Changes to a minibinder against a DUF1330 domain-containing protein

The target is a DUF1330 domain-containing protein from Pseudomonadota.

Target sequence: MTAFYIGQHEIDDEAAFADYLKQTRPFIEKHGGRYLTKAGTHEMLEGPRPSRVVVVEFPSKRAIKDWYNDPGYRPLIAKRHAAARSVMIAVEGQ

Starting binder: SEELRELDETLRELKRAMRALRNAGDDSPEYRMALRWLQQLYRDYQRERREAEAKAKKKKGKKKGS

All structures and outcomes here are computed predictions, and none has been tested experimentally.

1. With E9->N and A20->P, the variant ranks far worse than the starting design, the initial reference. In the binder's first helix, E9 forms a salt bridge with target R34 and A20 rests against target V91, but the variant cannot be placed reliably. Proline disrupting the helix is a likely cause, though the two changes are not separated.

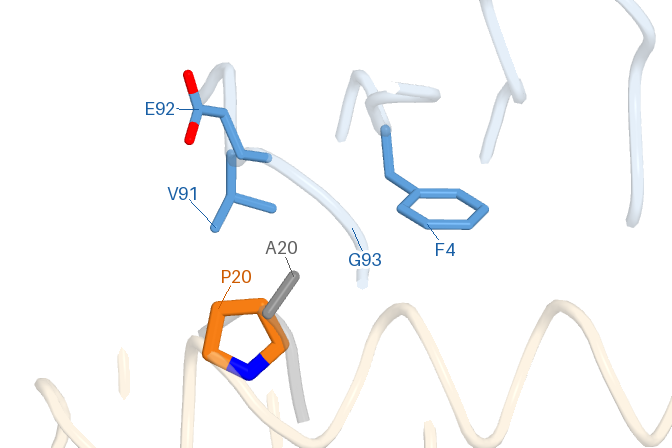
A20->P near target F4, V91, E92 and G93, with the old side chain gray, the new one orange and target residues blue. Throughout, dashed lines are the polar contacts of just the one model drawn; a bond that most other predictions lack is treated as absent in the text.

2. Y31->F, in the second helix, raises computed binding. Tyrosine lies against target I89, while phenylalanine reaches both I89 and V91. Dropping the hydroxyl probably lets the ring settle onto this hydrophobic stretch of strand. This variant becomes the reference.

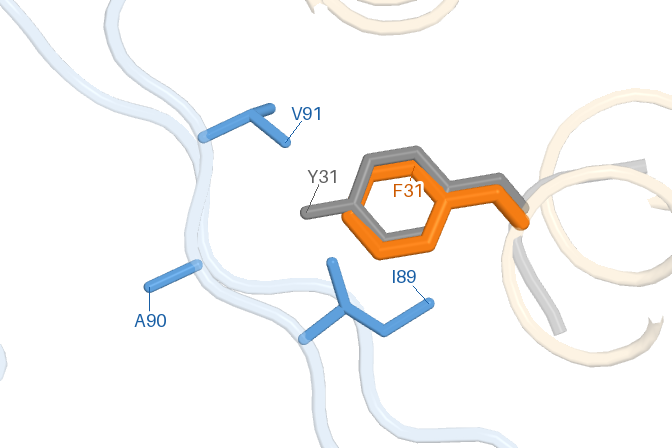
Y31->F beside target I89, A90 and V91.

3. E9->D leaves the ranking about level. In the reference, binder E9 only grazes target R34, and the shorter aspartate makes no lasting contact. There seems to be little to lose here, and E9 stays.

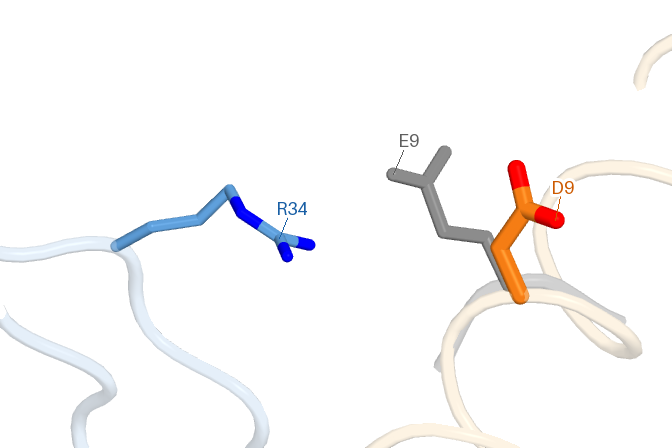
E9->D with target R34.

4. Computed binding drops sharply with F31->W. Phenylalanine fits against target I89 and V91, whereas the tryptophan variant has no dependable bound arrangement. Of the three aromatics seen here, the smallest and least polar does best, suggesting a site with little spare room.

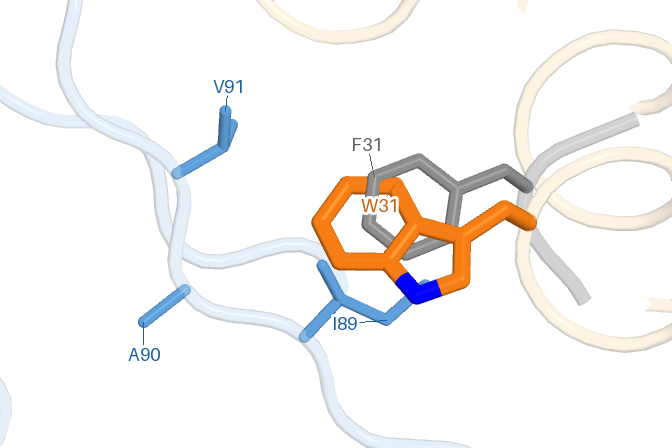
F31->W beside target I89, A90 and V91.

5. The pair L7->D and R16->D ranks far worse. Binder L7 has no consistent partner, but R16 hydrogen-bonds to target T2, lies along F4 and forms a salt bridge with E57. The variant finds no convincing placement. Aspartate at 16 would shorten the side chain and repel target E57, a plausible cause, although L7->D may contribute.

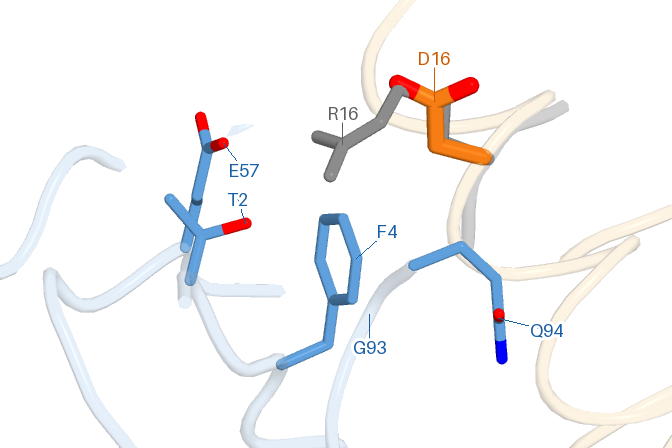
R16->D, overlaid on the earlier design's pose, with target T2, F4 and E57.

6. Combining E9->S with M33->R lowers computed binding. Serine gives up a faint contact with target R34, while arginine meets target Q8 as methionine does. Elsewhere, binder L14 and Y45 lose their interactions with target L36, and binder A20 shifts from target V91 to F4. The binder may sit less well, but neither change can be singled out.

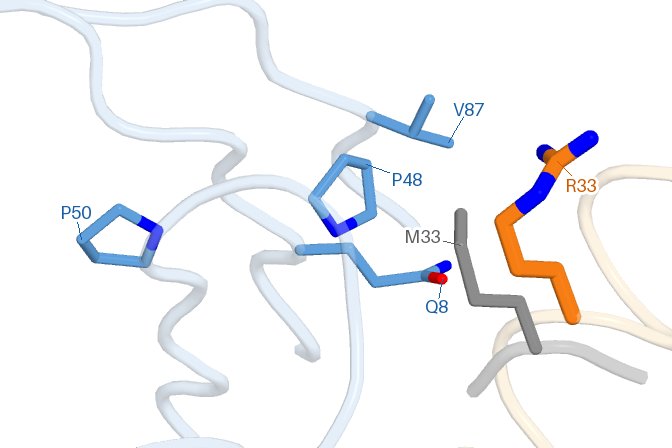
M33->R among target Q8, P48, P50 and V87.

7. R36->Y together with E48->K ranks much worse. Binder R36 makes no persistent contact, whereas E48 forms a salt bridge with target K38. The variant's position on the target is uncertain. Turning that attraction into repulsion between lysines is the likelier explanation, though the tyrosine is not ruled out.

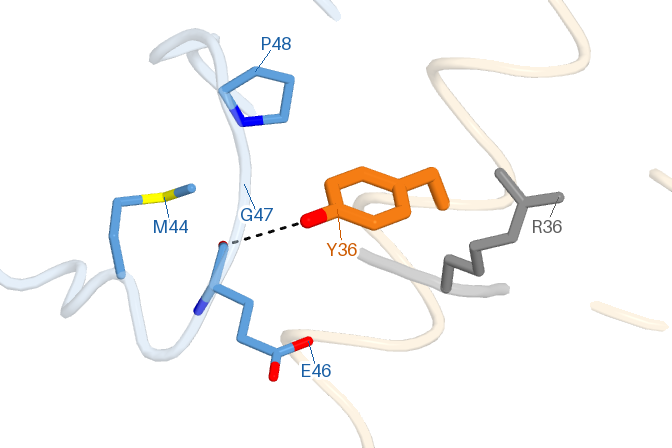
R36->Y near target M44, E46, G47 and P48.

8. L7->F ranks worse. Neither side chain holds a contact with the target, so local contacts do not explain this. The effect may be indirect: binder L21 loses target V91, binder W37 loses target Q8, and binder Y45 loses its hydrogen bond to the target's L36 backbone.

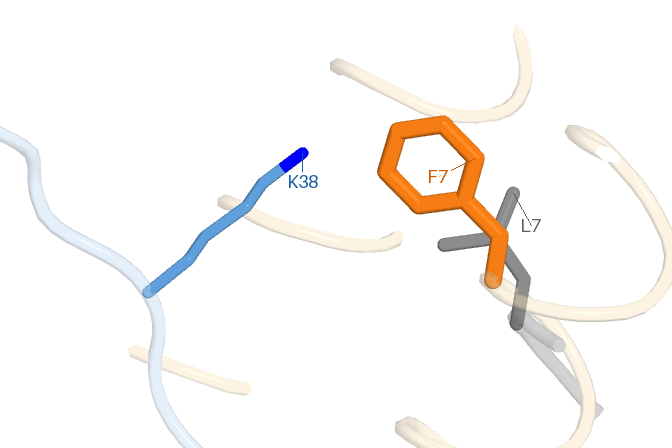
L7->F with target K38.

9. With E13->G, computed binding goes up. The first-helix glutamate leans on target L36 but also brings its negative charge close to target E57. Glycine only brushes target F4 and L36, while binder L14 gains target V55 and binder A20 gains target F4. Less repulsion and a closer fit apparently outweigh the hydrogen bonds lost from binder R16 to target T2 and from binder Y45 to target L36. This is the new reference.

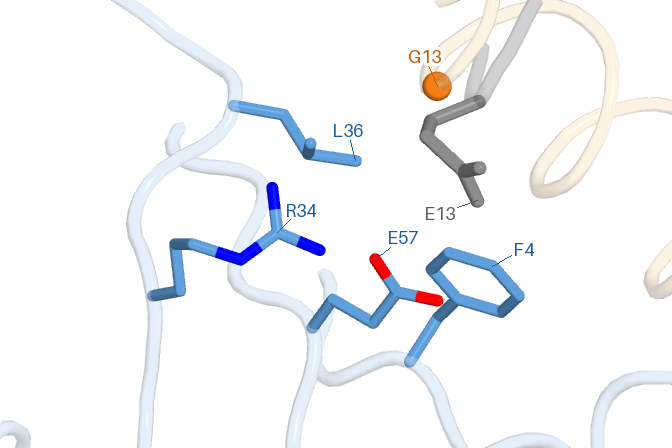
E13->G among target F4, R34, L36 and E57.

10. L21->W brings computed binding down. Leucine sits on target I6 and V91, and tryptophan adds F4 and I89. Other contacts appear too, but binder L14, A20 and W37 lose target V55, V91 and S51, respectively. The large ring probably gains its reach at the expense of the surrounding fit.

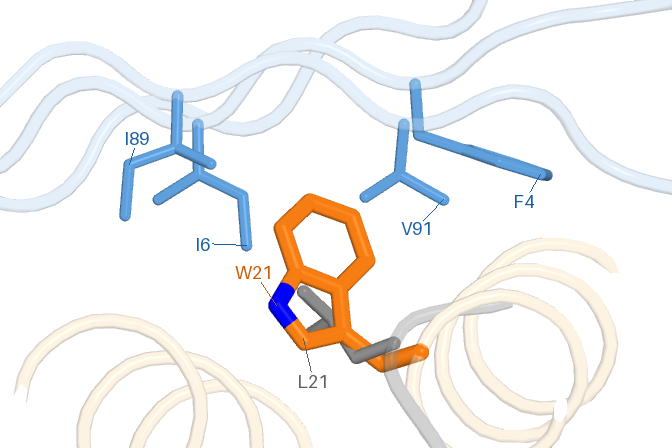
L21->W against target F4, I6, I89 and V91.

11. Q40->R makes little difference to the ranking. Glutamine touches target M44, while arginine forms a salt bridge with target E43 and lies against L45. Salt bridges compete with water, which may explain the even trade. The reference keeps Q40.

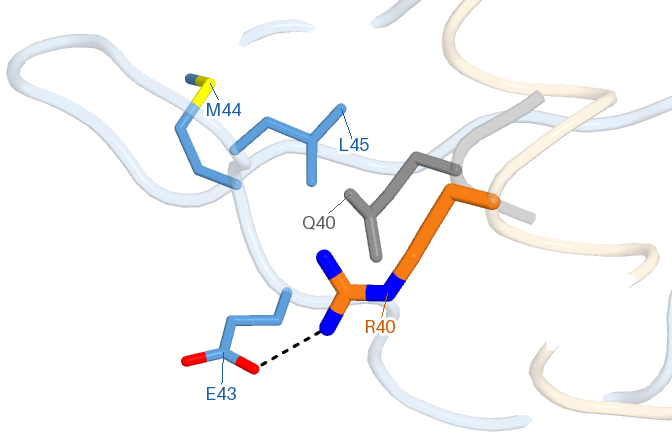
Q40->R beside target E43, M44 and L45.

12. The variant carrying T10->S and E30->A ranks better. Serine preserves threonine's hydrogen bond to the target's L36 backbone. At binder position 30, glutamate presses on target V87, whereas alanine just skims Q8, V87 and I89. Binder W37 also gains target R52. Removing a charge from a hydrophobic surface may help, but neither change is tested alone. Both pass into the reference.

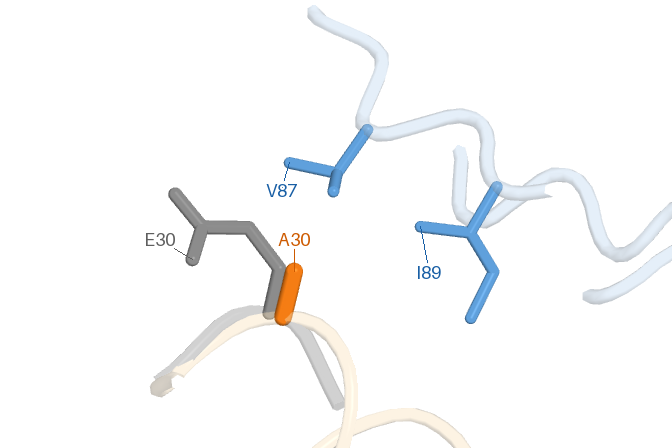
E30->A near target V87 and I89.

13. L38->K sends computed binding far down. The second-helix leucine covers target I6 and V55, and with lysine no trustworthy complex emerges. The likely cost is burying a charge against hydrophobic strand residues that cannot compensate for it.

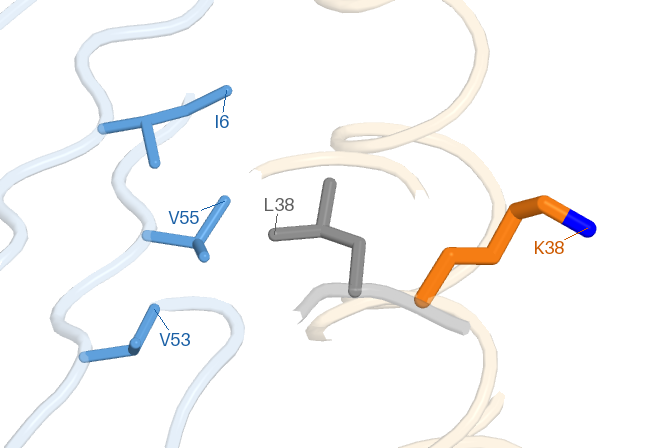
L38->K, overlaid on the earlier design's pose, with target I6, V53 and V55.

14. A34->H ranks far worse. Alanine sits against target I6 and makes a backbone hydrogen bond with target Q8. Histidine touches both, plus target V87 and I89, but lacks that bond. Binder F31 also loses target V91, and binder W37 loses target R52. The ring probably wedges apart surfaces that alanine lets meet.

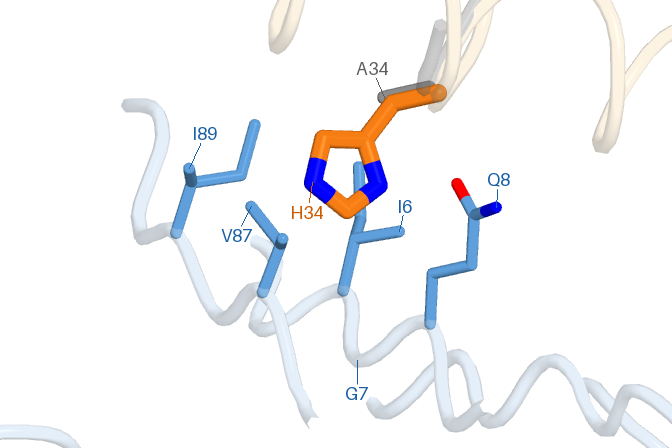
A34->H among target I6, Q8, V87 and I89.

15. Computed binding falls with A20->N. Asparagine retains alanine's contacts with target F4 and V91 and extends to E92 and G93. No lost contact explains the result, but a polar amide may be costly to bury on this nonpolar patch.

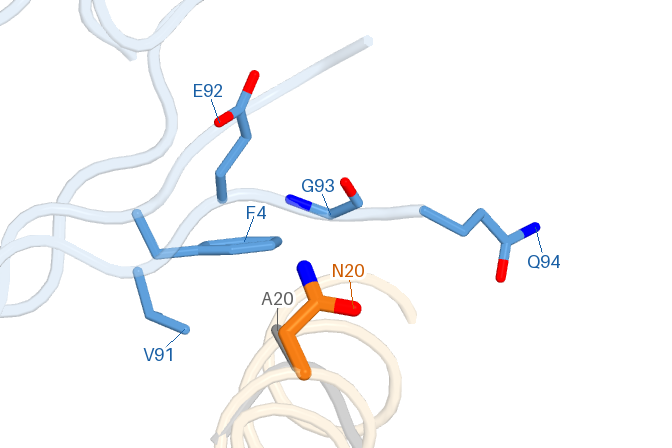
A20->N near target F4, V91, E92 and G93.

16. After M33->F, computed binding is essentially unchanged. Methionine contacts target Q8, and phenylalanine meets target P48 instead. One contact seems to stand in for the other, and M33 remains.

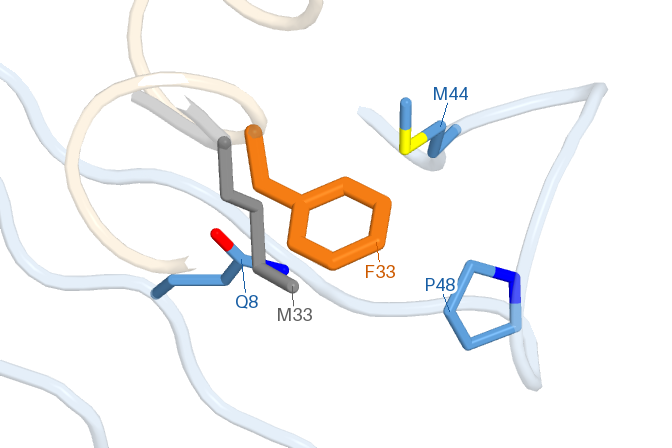
M33->F with target Q8, M44 and P48.

17. S10->P plus Y45->F ranks much worse. Binder S10 and Y45 hydrogen-bond to the target backbone at L36 and K38, respectively, and Y45 also lies against target T37 and K38. Proline merely grazes target L36, phenylalanine moves to target H42, and binder E48 loses its salt bridge. Removing both hydroxyls plausibly releases this target loop, though proline may also distort the first helix.

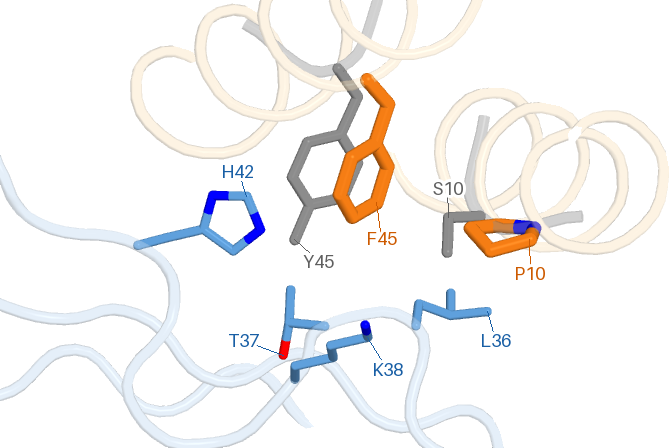
Y45->F and S10->P with target L36, T37, K38 and H42.

18. L41->P reduces computed binding. Leucine lightly touches target T37 and E43, and proline sits more firmly on T37. Despite some gains elsewhere, binder S10 and A34 lose their hydrogen bonds, and binder M33 leaves target Q8. Such scattered effects would fit a distortion of the second helix.

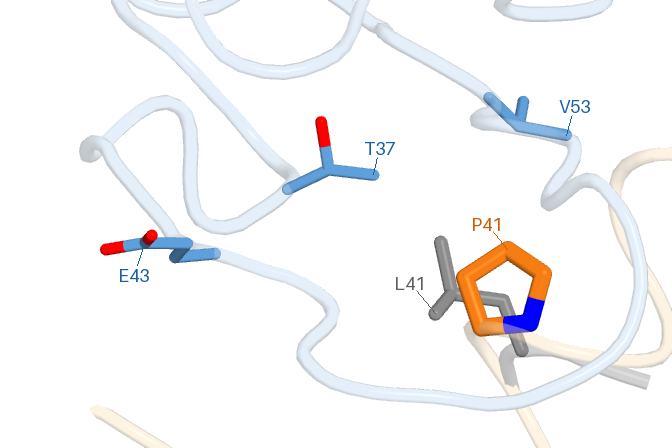
L41->P near target T37, E43 and V53.

19. A30->F ranks worse. Phenylalanine makes fuller contact with target V87 than alanine does, but binder A34 loses both target I6 and its hydrogen bond with Q8, and binder W37 loses target R52. Bulk here probably lifts the following helical turns off the target.

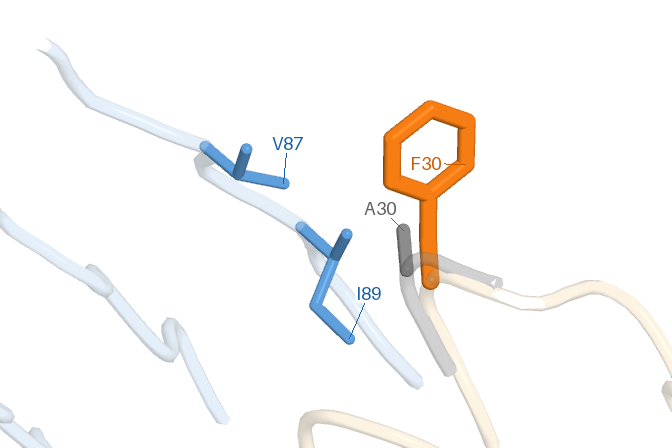
A30->F beside target V87 and I89.

The best design overall is variant 12, carrying T10->S, E13->G, E30->A and Y31->F. It ranks far better than the start, and its interface is predicted with confidence.

Final binder: SEELRELDESLRGLKRAMRALRNAGDDSPAFRMALRWLQQLYRDYQRERREAEAKAKKKKGKKKGS

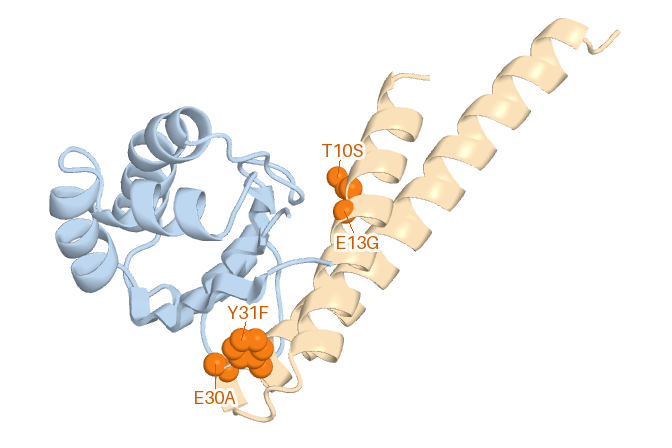
The final complex, with the target pale blue, the binder pale orange and side chains that differ from the start as orange spheres.

The predictions favor a binder that covers the target's hydrophobic strands with closely fitted nonpolar side chains: L21 on target I6 and V91, F31 on target I89 and V91, and L38 on target I6 and V55. Binder L14, A17 and W37 extend that surface, though they are never varied. Small residues are preferred at binder positions 13 (glycine), 20 and 34 (alanine), and probably 30 (alanine).

Around this core, the favored designs pair binder R16 with target E57 and binder E48 with target K38, and keep hydroxyls at binder positions 10 and 45 for the backbone of the target's L36 to K38 loop. Support for these polar contacts comes from paired changes, so it is less direct. Binder positions 9, 33 and 40 each tolerate a substitution.

The predictions argue against a charge in the hydrophobic core, like charges facing target E57 or K38, and proline within either helix. They also disfavor extra bulk at binder positions 20, 21, 30, 31 and 34, even when the larger side chain touches more of the target.